# Designing a minibinder for a bacterial gamma-glutamylcyclotransferase family protein

Target sequence: MPKVFVYGTLRKGESRSFLLTDCKFLGYAKAKGFLLYNVSSFPGMVPGEGEVIGEVYEIPESLLEKLDKVEDVPNLFRRELIEVVLEDGIGILAYVYLYNKKVDNKLLIPSGDWKDVSKF

Starting binder, 64 residues: MEEIKRKIASFSPEEREKAYKIAEKTAKEHGFSEEEFYKTYFMALAFNFADDISEYLPFFEPVV

Here is the predicted structure of the unmutated complex.
Amino acid sequence: MPKVFVYGTLRKGESRSFLLTDCKFLGYAKAKGFLLYNVSSFPGMVPGEGEVIGEVYEIPESLLEKLDKVEDVPNLFRRELIEVVLEDGIGILAYVYLYNKKVDNKLLIPSGDWKDVSKF
Amino acid sequence: MEEIKRKIASFSPEEREKAYKIAEKTAKEHGFSEEEFYKTYFMALAFNFADDISEYLPFFEPVV
């Protein structure tokens, strides 16, 4: 089953986490070499000198295909395979949706953690 | 909003009930407006019960 690294509204306790209810949670993880931006009601992850906080799930291929559509791959996001590091220090390969549009540096999330912004 | 409500009506009563419960729980947890509730409800319907979500994509935002 494909592994996906999620960093935004799909995360536990976020507004779209219900889409992953039946999926296996593999753990909290960090993606080194990436920056996180507060694009809109959702974040955007791009390559850069930073670290993004997220979670890894095993998901069905059918759900991955639906996610590709809602993320508007390959226009708004692109799906790539990256290494992420679990809490125990183990690196694993997971798919991620990287943001494909220009980012505004004023919208950088310095912690790389969407939960710092999604709070009221 | 009215178009979302019309699309929701095309699902069966059983499908609507299941997705409504998901959206209701989520809305309570997040304090959603009526608009946000119906967007959530519609997404739950489409992802769980539609064979092809392509026709519903204009109503959805990225989730990442």

None of these binders has been made or tested; all structures and binding outcomes are computed.

## The site

The binder's second and third helices lie against target residues Gly13 to Leu19, with binder Phe47 reaching across to target Leu63, Lys66 and Val70. Binder residues 52 to 60 run past target Lys69 and Val70. The binder's tail, ending in Val63 and Val64, hydrogen-bonds to the backbone of the target loop from Tyr7 to Leu10.

Each mutant is built on the parent, meaning the best design so far.

## His30Phe

Problem: Binder His30, in helix 2, hydrogen-bonds to the backbone of target Gly13 and touches Glu14 and Ser15. Suppose someone swaps in phenylalanine. Would that be an upgrade for binding?

Solution: No, the prediction is more of a wash, and the parent stays. The ring touches the same target residues plus Phe120, which may offset the lost hydrogen bond.

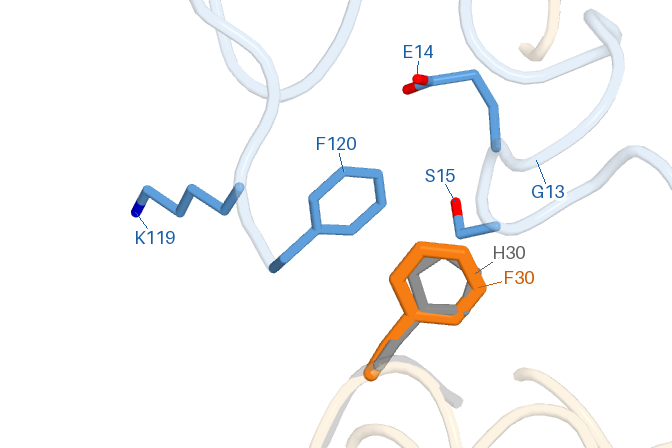
His30Phe is shown near target Gly13, Glu14, Ser15 and Phe120, with the old side chain gray, the new one orange and target residues blue. In every panel, a dashed line is a polar contact in that particular model; the text goes by what most predictions agree on, which may be fewer bonds.

## Lys39Tyr

Problem: Binder Lys39, in helix 3, only grazes target Arg16. Can the Lys39Tyr mutant out-bind the parent?

Solution: No, it is predicted to tie and is not kept. Tyrosine rests against target Arg16, but contacts with Ser15, Lys69 and Val70 disappear elsewhere, perhaps cancelling the benefit.

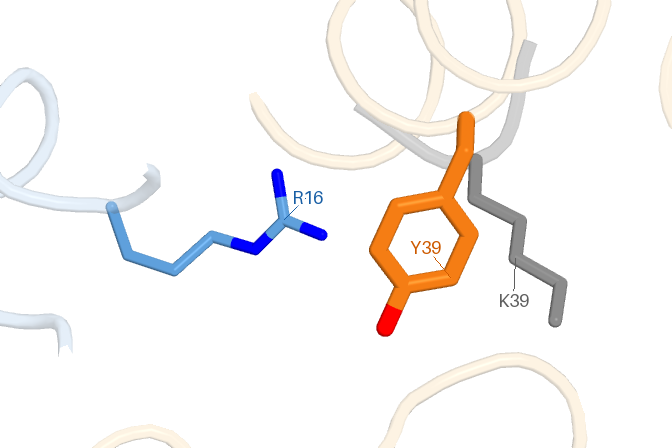
Lys39Tyr is shown beside target Arg16.

## His30Tyr/Ala44Lys/Val63Ile

Problem: Binder His30 meets target Gly13 to Ser15, and binder Ala44, in helix 3, touches target Phe18. The tail's Val63 sits among target Leu10, Arg16 and Leu19. Gain, loss or no change from these mutations?

Solution: A large predicted loss. Binder Lys44 forms a salt bridge with target Asp22, but binder Tyr30 lacks the bond to target Gly13, and the isoleucine trades target Leu19 for Leu67 and Val70. Crowding at the tail is plausible, though no mutation is isolated.

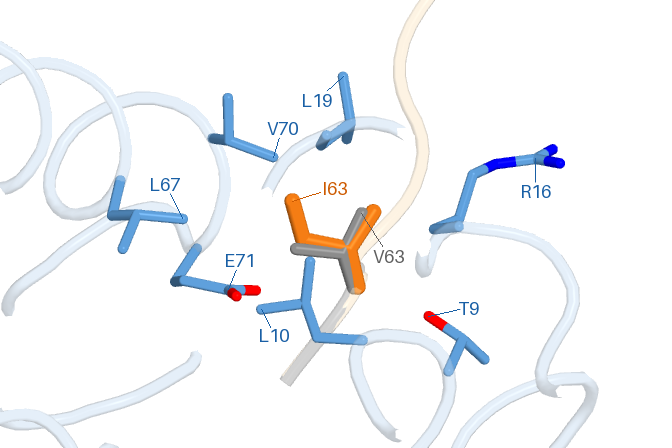
Val63Ile is shown among target Leu10, Arg16, Leu19, Leu67 and Val70.

## Phe47Tyr

Problem: Binder Phe47, in helix 3, nestles against target Leu19, Leu63, Lys66 and Val70. Does Phe47Tyr strengthen binding?

Solution: No, predicted binding gets much weaker. Tyrosine keeps the backbone hydrogen bond to target Lys66 but stops packing against it. The added hydroxyl finds no partner on the target, and probably pays for shedding water in this greasy patch.

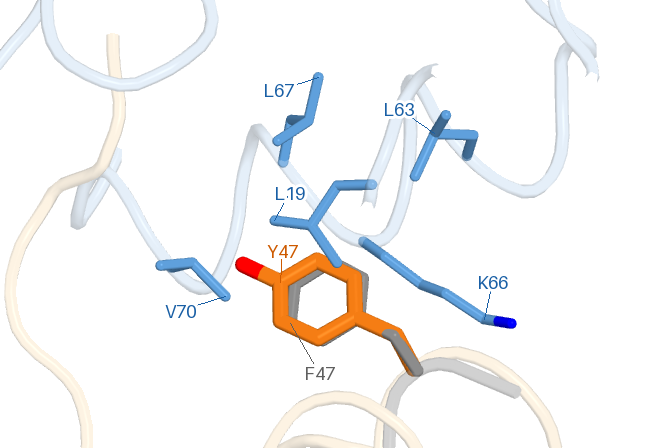
Phe47Tyr is shown with target Leu19, Leu63, Lys66 and Val70.

## Phe32Tyr/Phe47Trp/Val64Leu

Problem: Binder Phe32, in a loop, touches target Ser15, and binder Phe47 occupies the hydrophobic patch. The binder's terminal Val64 contacts target Tyr7, Pro43 and Phe77. Can enlarging all three be regarded as beneficial?

Solution: No, it is predicted to be strongly detrimental. The tyrosine hydrogen-bonds to target Arg16, while binder Thr40 loses its own bond there. The tryptophan bonds to target Leu19's backbone, and the leucine swaps backbone bonds with target Tyr7 and Glu71 for Thr9 and Leu10. The combined bulk may unseat the tail.

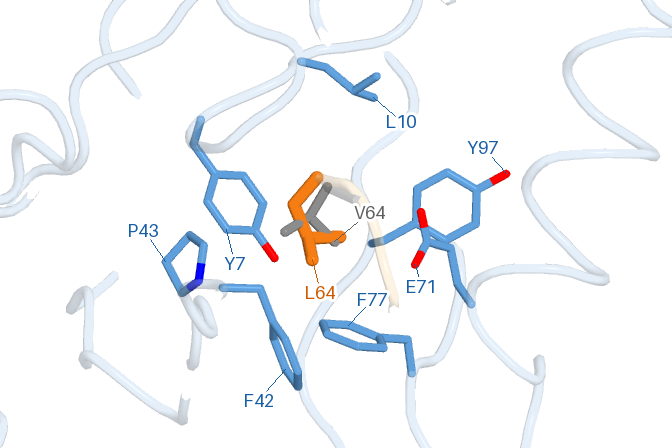
Val64Leu is shown with target Tyr7, Phe42, Phe77 and Tyr97.

## Ile53Asp

Problem: Binder Ile53, in a loop, lies against target Lys66 and Lys69. Following Ile53Asp, how does the binder compare with the parent?

Solution: It is predicted to bind worse. Aspartate forms a salt bridge with target Lys69, but binder Asp52 and Ser54 lose their bonds to that lysine. The new charge seems merely to displace existing partners while sacrificing packing along the lysines' carbon chains.

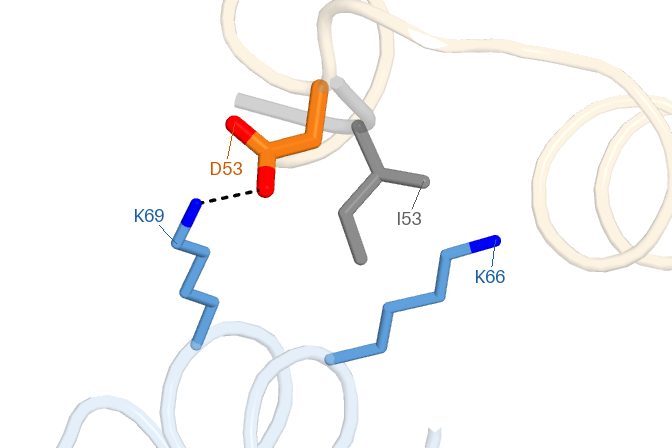
Ile53Asp is shown beside target Lys66 and Lys69.

## His30Arg/Ile53Trp/Val63Tyr

Problem: Binder His30 bonds to target Gly13, binder Ile53 touches the two target lysines, and binder Val63 pairs with the backbone of target Thr9 and Leu10. Would swapping in arginine, tryptophan and tyrosine be an upgrade?

Solution: No, it is a steep predicted downgrade. The binder cannot be placed reliably on the target, so there are no contacts to explain the result.

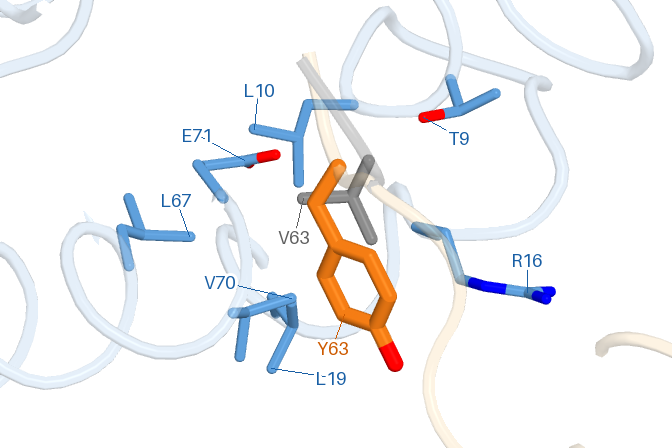
Val63Tyr is shown with target Thr9, Leu10, Arg16 and Leu19.

## Phe32Leu/Val63Ile/Val64Leu

Problem: Binder Phe32 touches target Ser15, while the two tail valines hold target Tyr7 to Leu10. Can a mutant with these conservative substitutions out-bind the parent?

Solution: No, it falls far short in the prediction. Binder Leu32 has no lasting contact, and the tail loses its backbone pairing with target Tyr7 and Leu10. Even one extra carbon on each tail residue may disturb the fit, although the mutation at 32 could contribute.

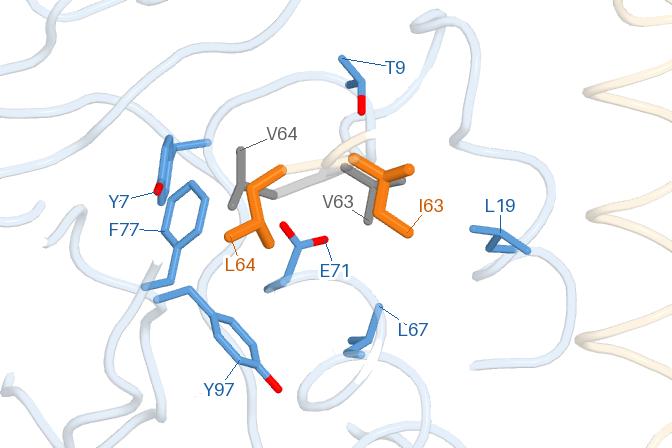
Val63Ile and Val64Leu are shown with target Tyr7, Thr9, Leu67 and Phe77.

## His30Phe/Ala50Pro/Ser54Asp

Problem: Binder His30 meets target Gly13 to Ser15, binder loop residue Ala50 has no lasting contact, and Ser54, in binder helix 4, hydrogen-bonds to target Lys69. Gain, loss or no change?

Solution: A large computed loss. The phenylalanine reaches target Phe120 and the aspartate forms a salt bridge with target Lys69, while the proline gains no partner. His30Phe alone is neutral, so suspicion falls on proline constraining the loop or on added negative charge near binder Asp52.

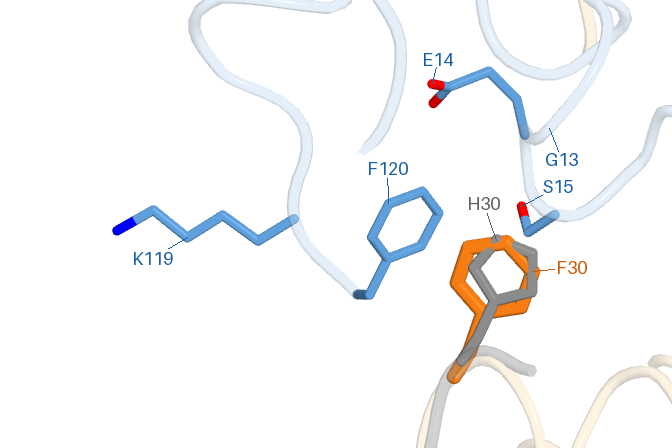
His30Phe is shown near target Glu14, Ser15 and Phe120.

## Val63Trp

Problem: Binder Val63 fits among target Leu10, Arg16 and Leu19 and pairs with the backbone of Thr9 and Leu10. Does Val63Trp strengthen binding?

Solution: No, modelled binding gets much weaker. Tryptophan adds contacts with target Leu67 and Val70 but loses the backbone bond to Leu10. The large ring probably pushes the tail out of alignment.

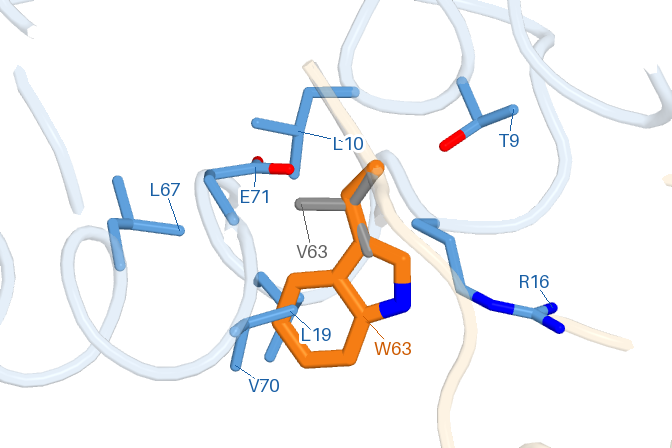
Val63Trp is shown among target Thr9, Leu10, Leu67 and Val70.

## Val64Trp

Problem: Binder Val64 touches target Tyr7, Pro43 and Phe77, and its backbone bonds to target Glu71. Can Val64Trp be regarded as beneficial for engaging the target?

Solution: No, it is expected to be highly detrimental. The ring contacts target Val4 to Tyr7, Leu10, Leu67 and Tyr97, but gives up Pro43, Phe77 and the Glu71 bond. It apparently cannot fit where valine sits, and touching more residues does not compensate.

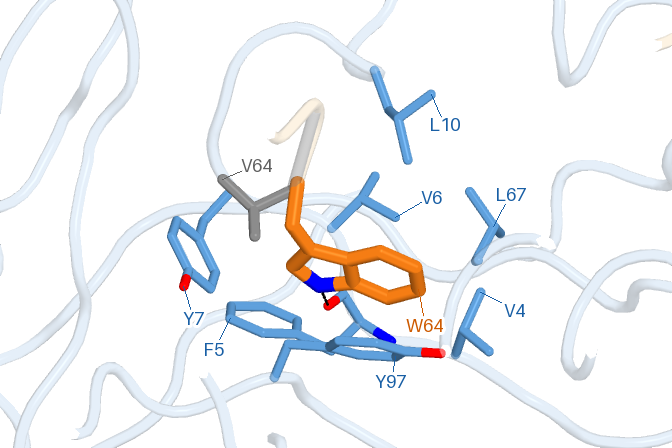
Val64Trp is shown with target Val4, Phe5, Val6, Tyr7 and Tyr97.

## Glu55Pro

Problem: Binder Glu55, near the start of helix 4, has no consistent target contact. Following Glu55Pro, how does the binder compare with the parent?

Solution: It is predicted to bind better and becomes the new parent. Proline has no consistent contact either. Binder Ala50 gains a backbone bond to target Lys66, while binder Thr26 leaves target Ser15 and binder His30 loses its bond to target Gly13. Proline often suits a helix's first turn and may steady this segment, but the contacts alone do not explain the gain.

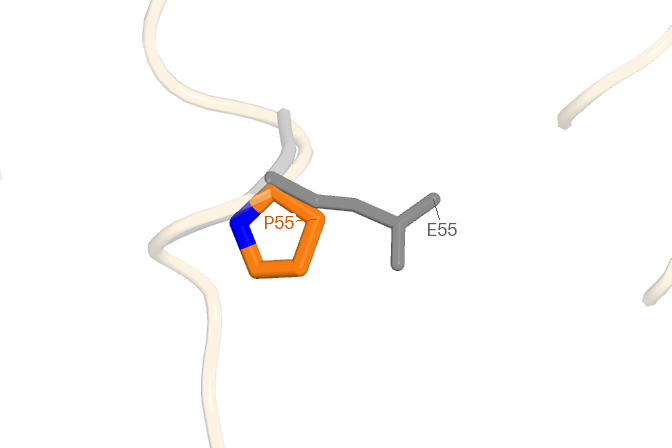
Glu55Pro is shown with no target residue close enough to draw.

## Ile22Asp/Asp52Ser/Leu57Met

Problem: Binder Ile22, in helix 2, touches target Phe18. Binder loop residue Asp52 forms a salt bridge with target Lys69, and binder Leu57, in helix 4, covers target Lys69 and Val70. Suppose all three are swapped. Is that an upgrade?

Solution: No, a major downgrade is predicted. Methionine keeps leucine's partners, but the salt bridge vanishes, as does binder Ser54's bond to the same lysine. Those losses, or placing aspartate against the nonpolar target Phe18, could be responsible.

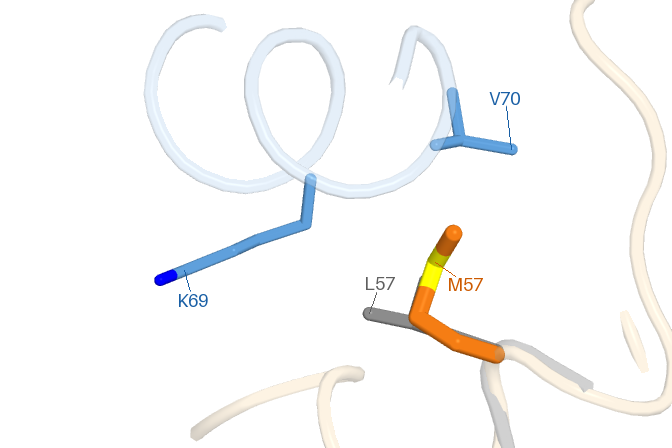
Leu57Met is shown beside target Lys69 and Val70.

## Lys7Leu/His30Phe/Phe42Leu

Problem: Binder Lys7, in helix 1, and binder Phe42, in helix 3, make no persistent target contact. Binder His30 now only rests against target Glu14 and Ser15. Can this mutant out-bind the parent?

Solution: Yes, it is predicted to, and all three mutations join Glu55Pro in the parent. The new phenylalanine keeps histidine's partners and neither leucine engages the target, so the contacts offer no clear explanation. The binder's own fold may benefit, but no single mutation can take credit.

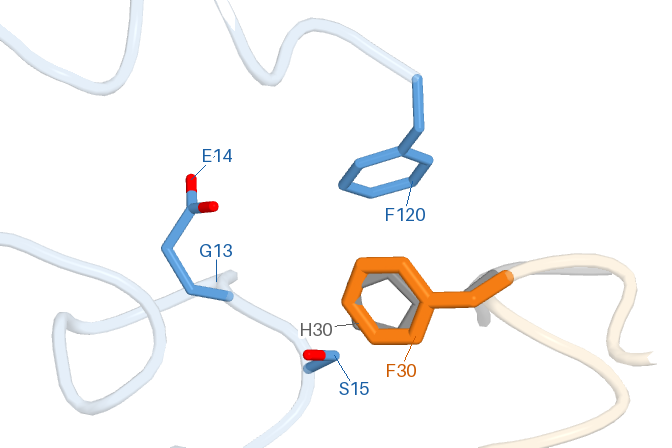
His30Phe is shown with target Gly13, Glu14, Ser15 and Phe120.

## Met43Ile

Problem: Binder Met43, in helix 3, spans target Arg16, Phe18 and Leu19. Gain, loss or no change from Met43Ile?

Solution: Essentially no predicted change, so methionine stays. The shorter isoleucine misses target Leu19, while binder Thr40 and Ala44 gain packing against target Arg16 and Phe18, respectively. These shifts may balance.

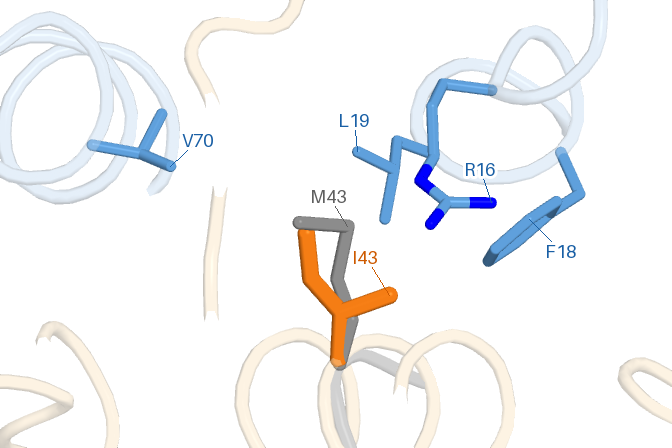
Met43Ile is shown near target Arg16, Phe18 and Leu19.

## Phe60Leu/Glu61Ile/Val63Glu

Problem: In the binder's tail, Phe60 touches target Val70, Glu61 hydrogen-bonds to target Ser41, and Val63 pairs with target Thr9 and Leu10. Do these mutations strengthen binding?

Solution: No, computed binding gets far weaker. The leucine keeps its contact, but the isoleucine only brushes target Ser41. Binder Glu63 gains a salt bridge with target Arg16 yet loses the backbone pairing. A charge probably suits this largely nonpolar pocket poorly, though the other mutations may share the blame.

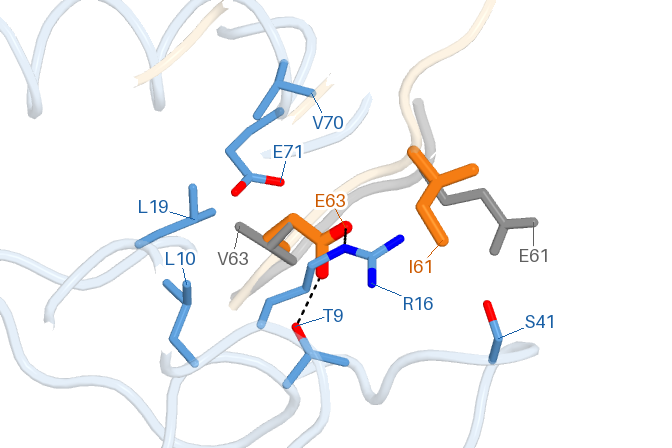
Val63Glu and Glu61Ile are shown with target Thr9, Leu10, Arg16 and Ser41.

## Val63Trp on the updated parent

Problem: Binder Val63 retains its original contacts, including target Thr9, Leu10, Arg16 and Leu19. Can Val63Trp be regarded as beneficial in this background?

Solution: No, it is again predicted to be strongly detrimental. Tryptophan reaches target Leu67 and Val70 and loses the Leu10 backbone bond, as before. The repetition suggests a size limit set by the pocket itself.

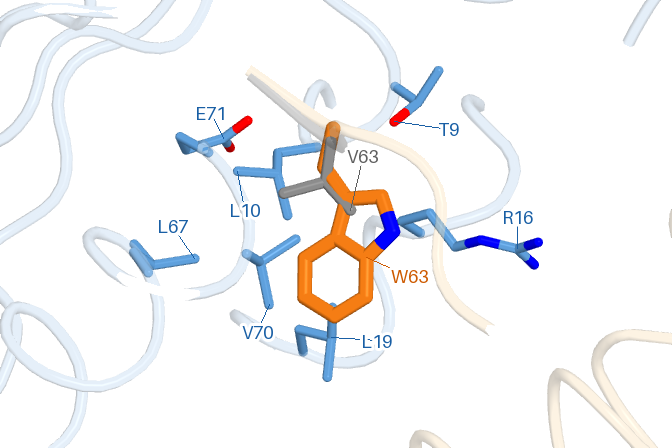
Val63Trp is shown with target Leu10, Arg16, Leu67 and Val70.

## The resulting design

The best design carries Lys7Leu/His30Phe/Phe42Leu/Glu55Pro and is predicted to bind far better than the starting binder, with a confidently modelled interface.

Final sequence: MEEIKRLIASFSPEEREKAYKIAEKTAKEFGFSEEEFYKTYLMALAFNFADDISPYLPFFEPVV

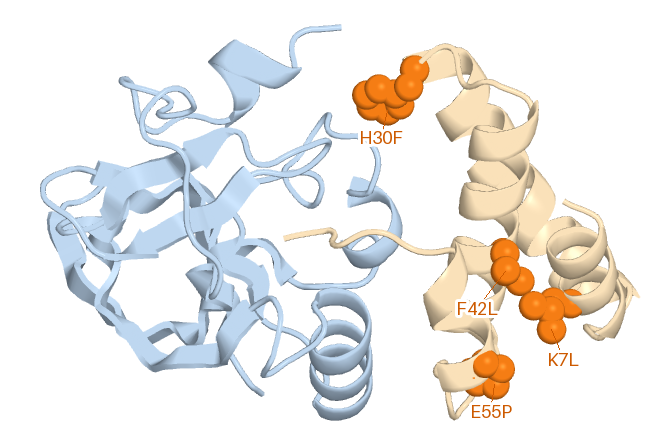
The final complex is shown with the target pale blue, the binder pale orange and the mutated side chains as orange spheres.

## What this target wants

The predictions favor compact, nonpolar valines at binder positions 63 and 64, with their backbone paired to target Tyr7 through Leu10. Every mutant with a larger or charged residue there fares much worse, though only tryptophan is tried alone. At binder position 47, they favor phenylalanine, with no added hydroxyl, against target Leu19, Leu63 and Val70.

Around target Lys69, the favored arrangement combines packing from binder Ile53 and Leu57 with polar bonds from binder Asp52 and Ser54. Nonpolar binder residues 22 and 43 cover target Phe18, with methionine or isoleucine serving at 43. Binder position 30 accepts histidine or phenylalanine.

The predicted gains come from proline at binder position 55 and from Lys7Leu/His30Phe/Phe42Leu as a group, changes mostly outside the direct interface. The predictions argue against adding bulk or salt bridges at the expense of existing backbone bonds and close nonpolar packing.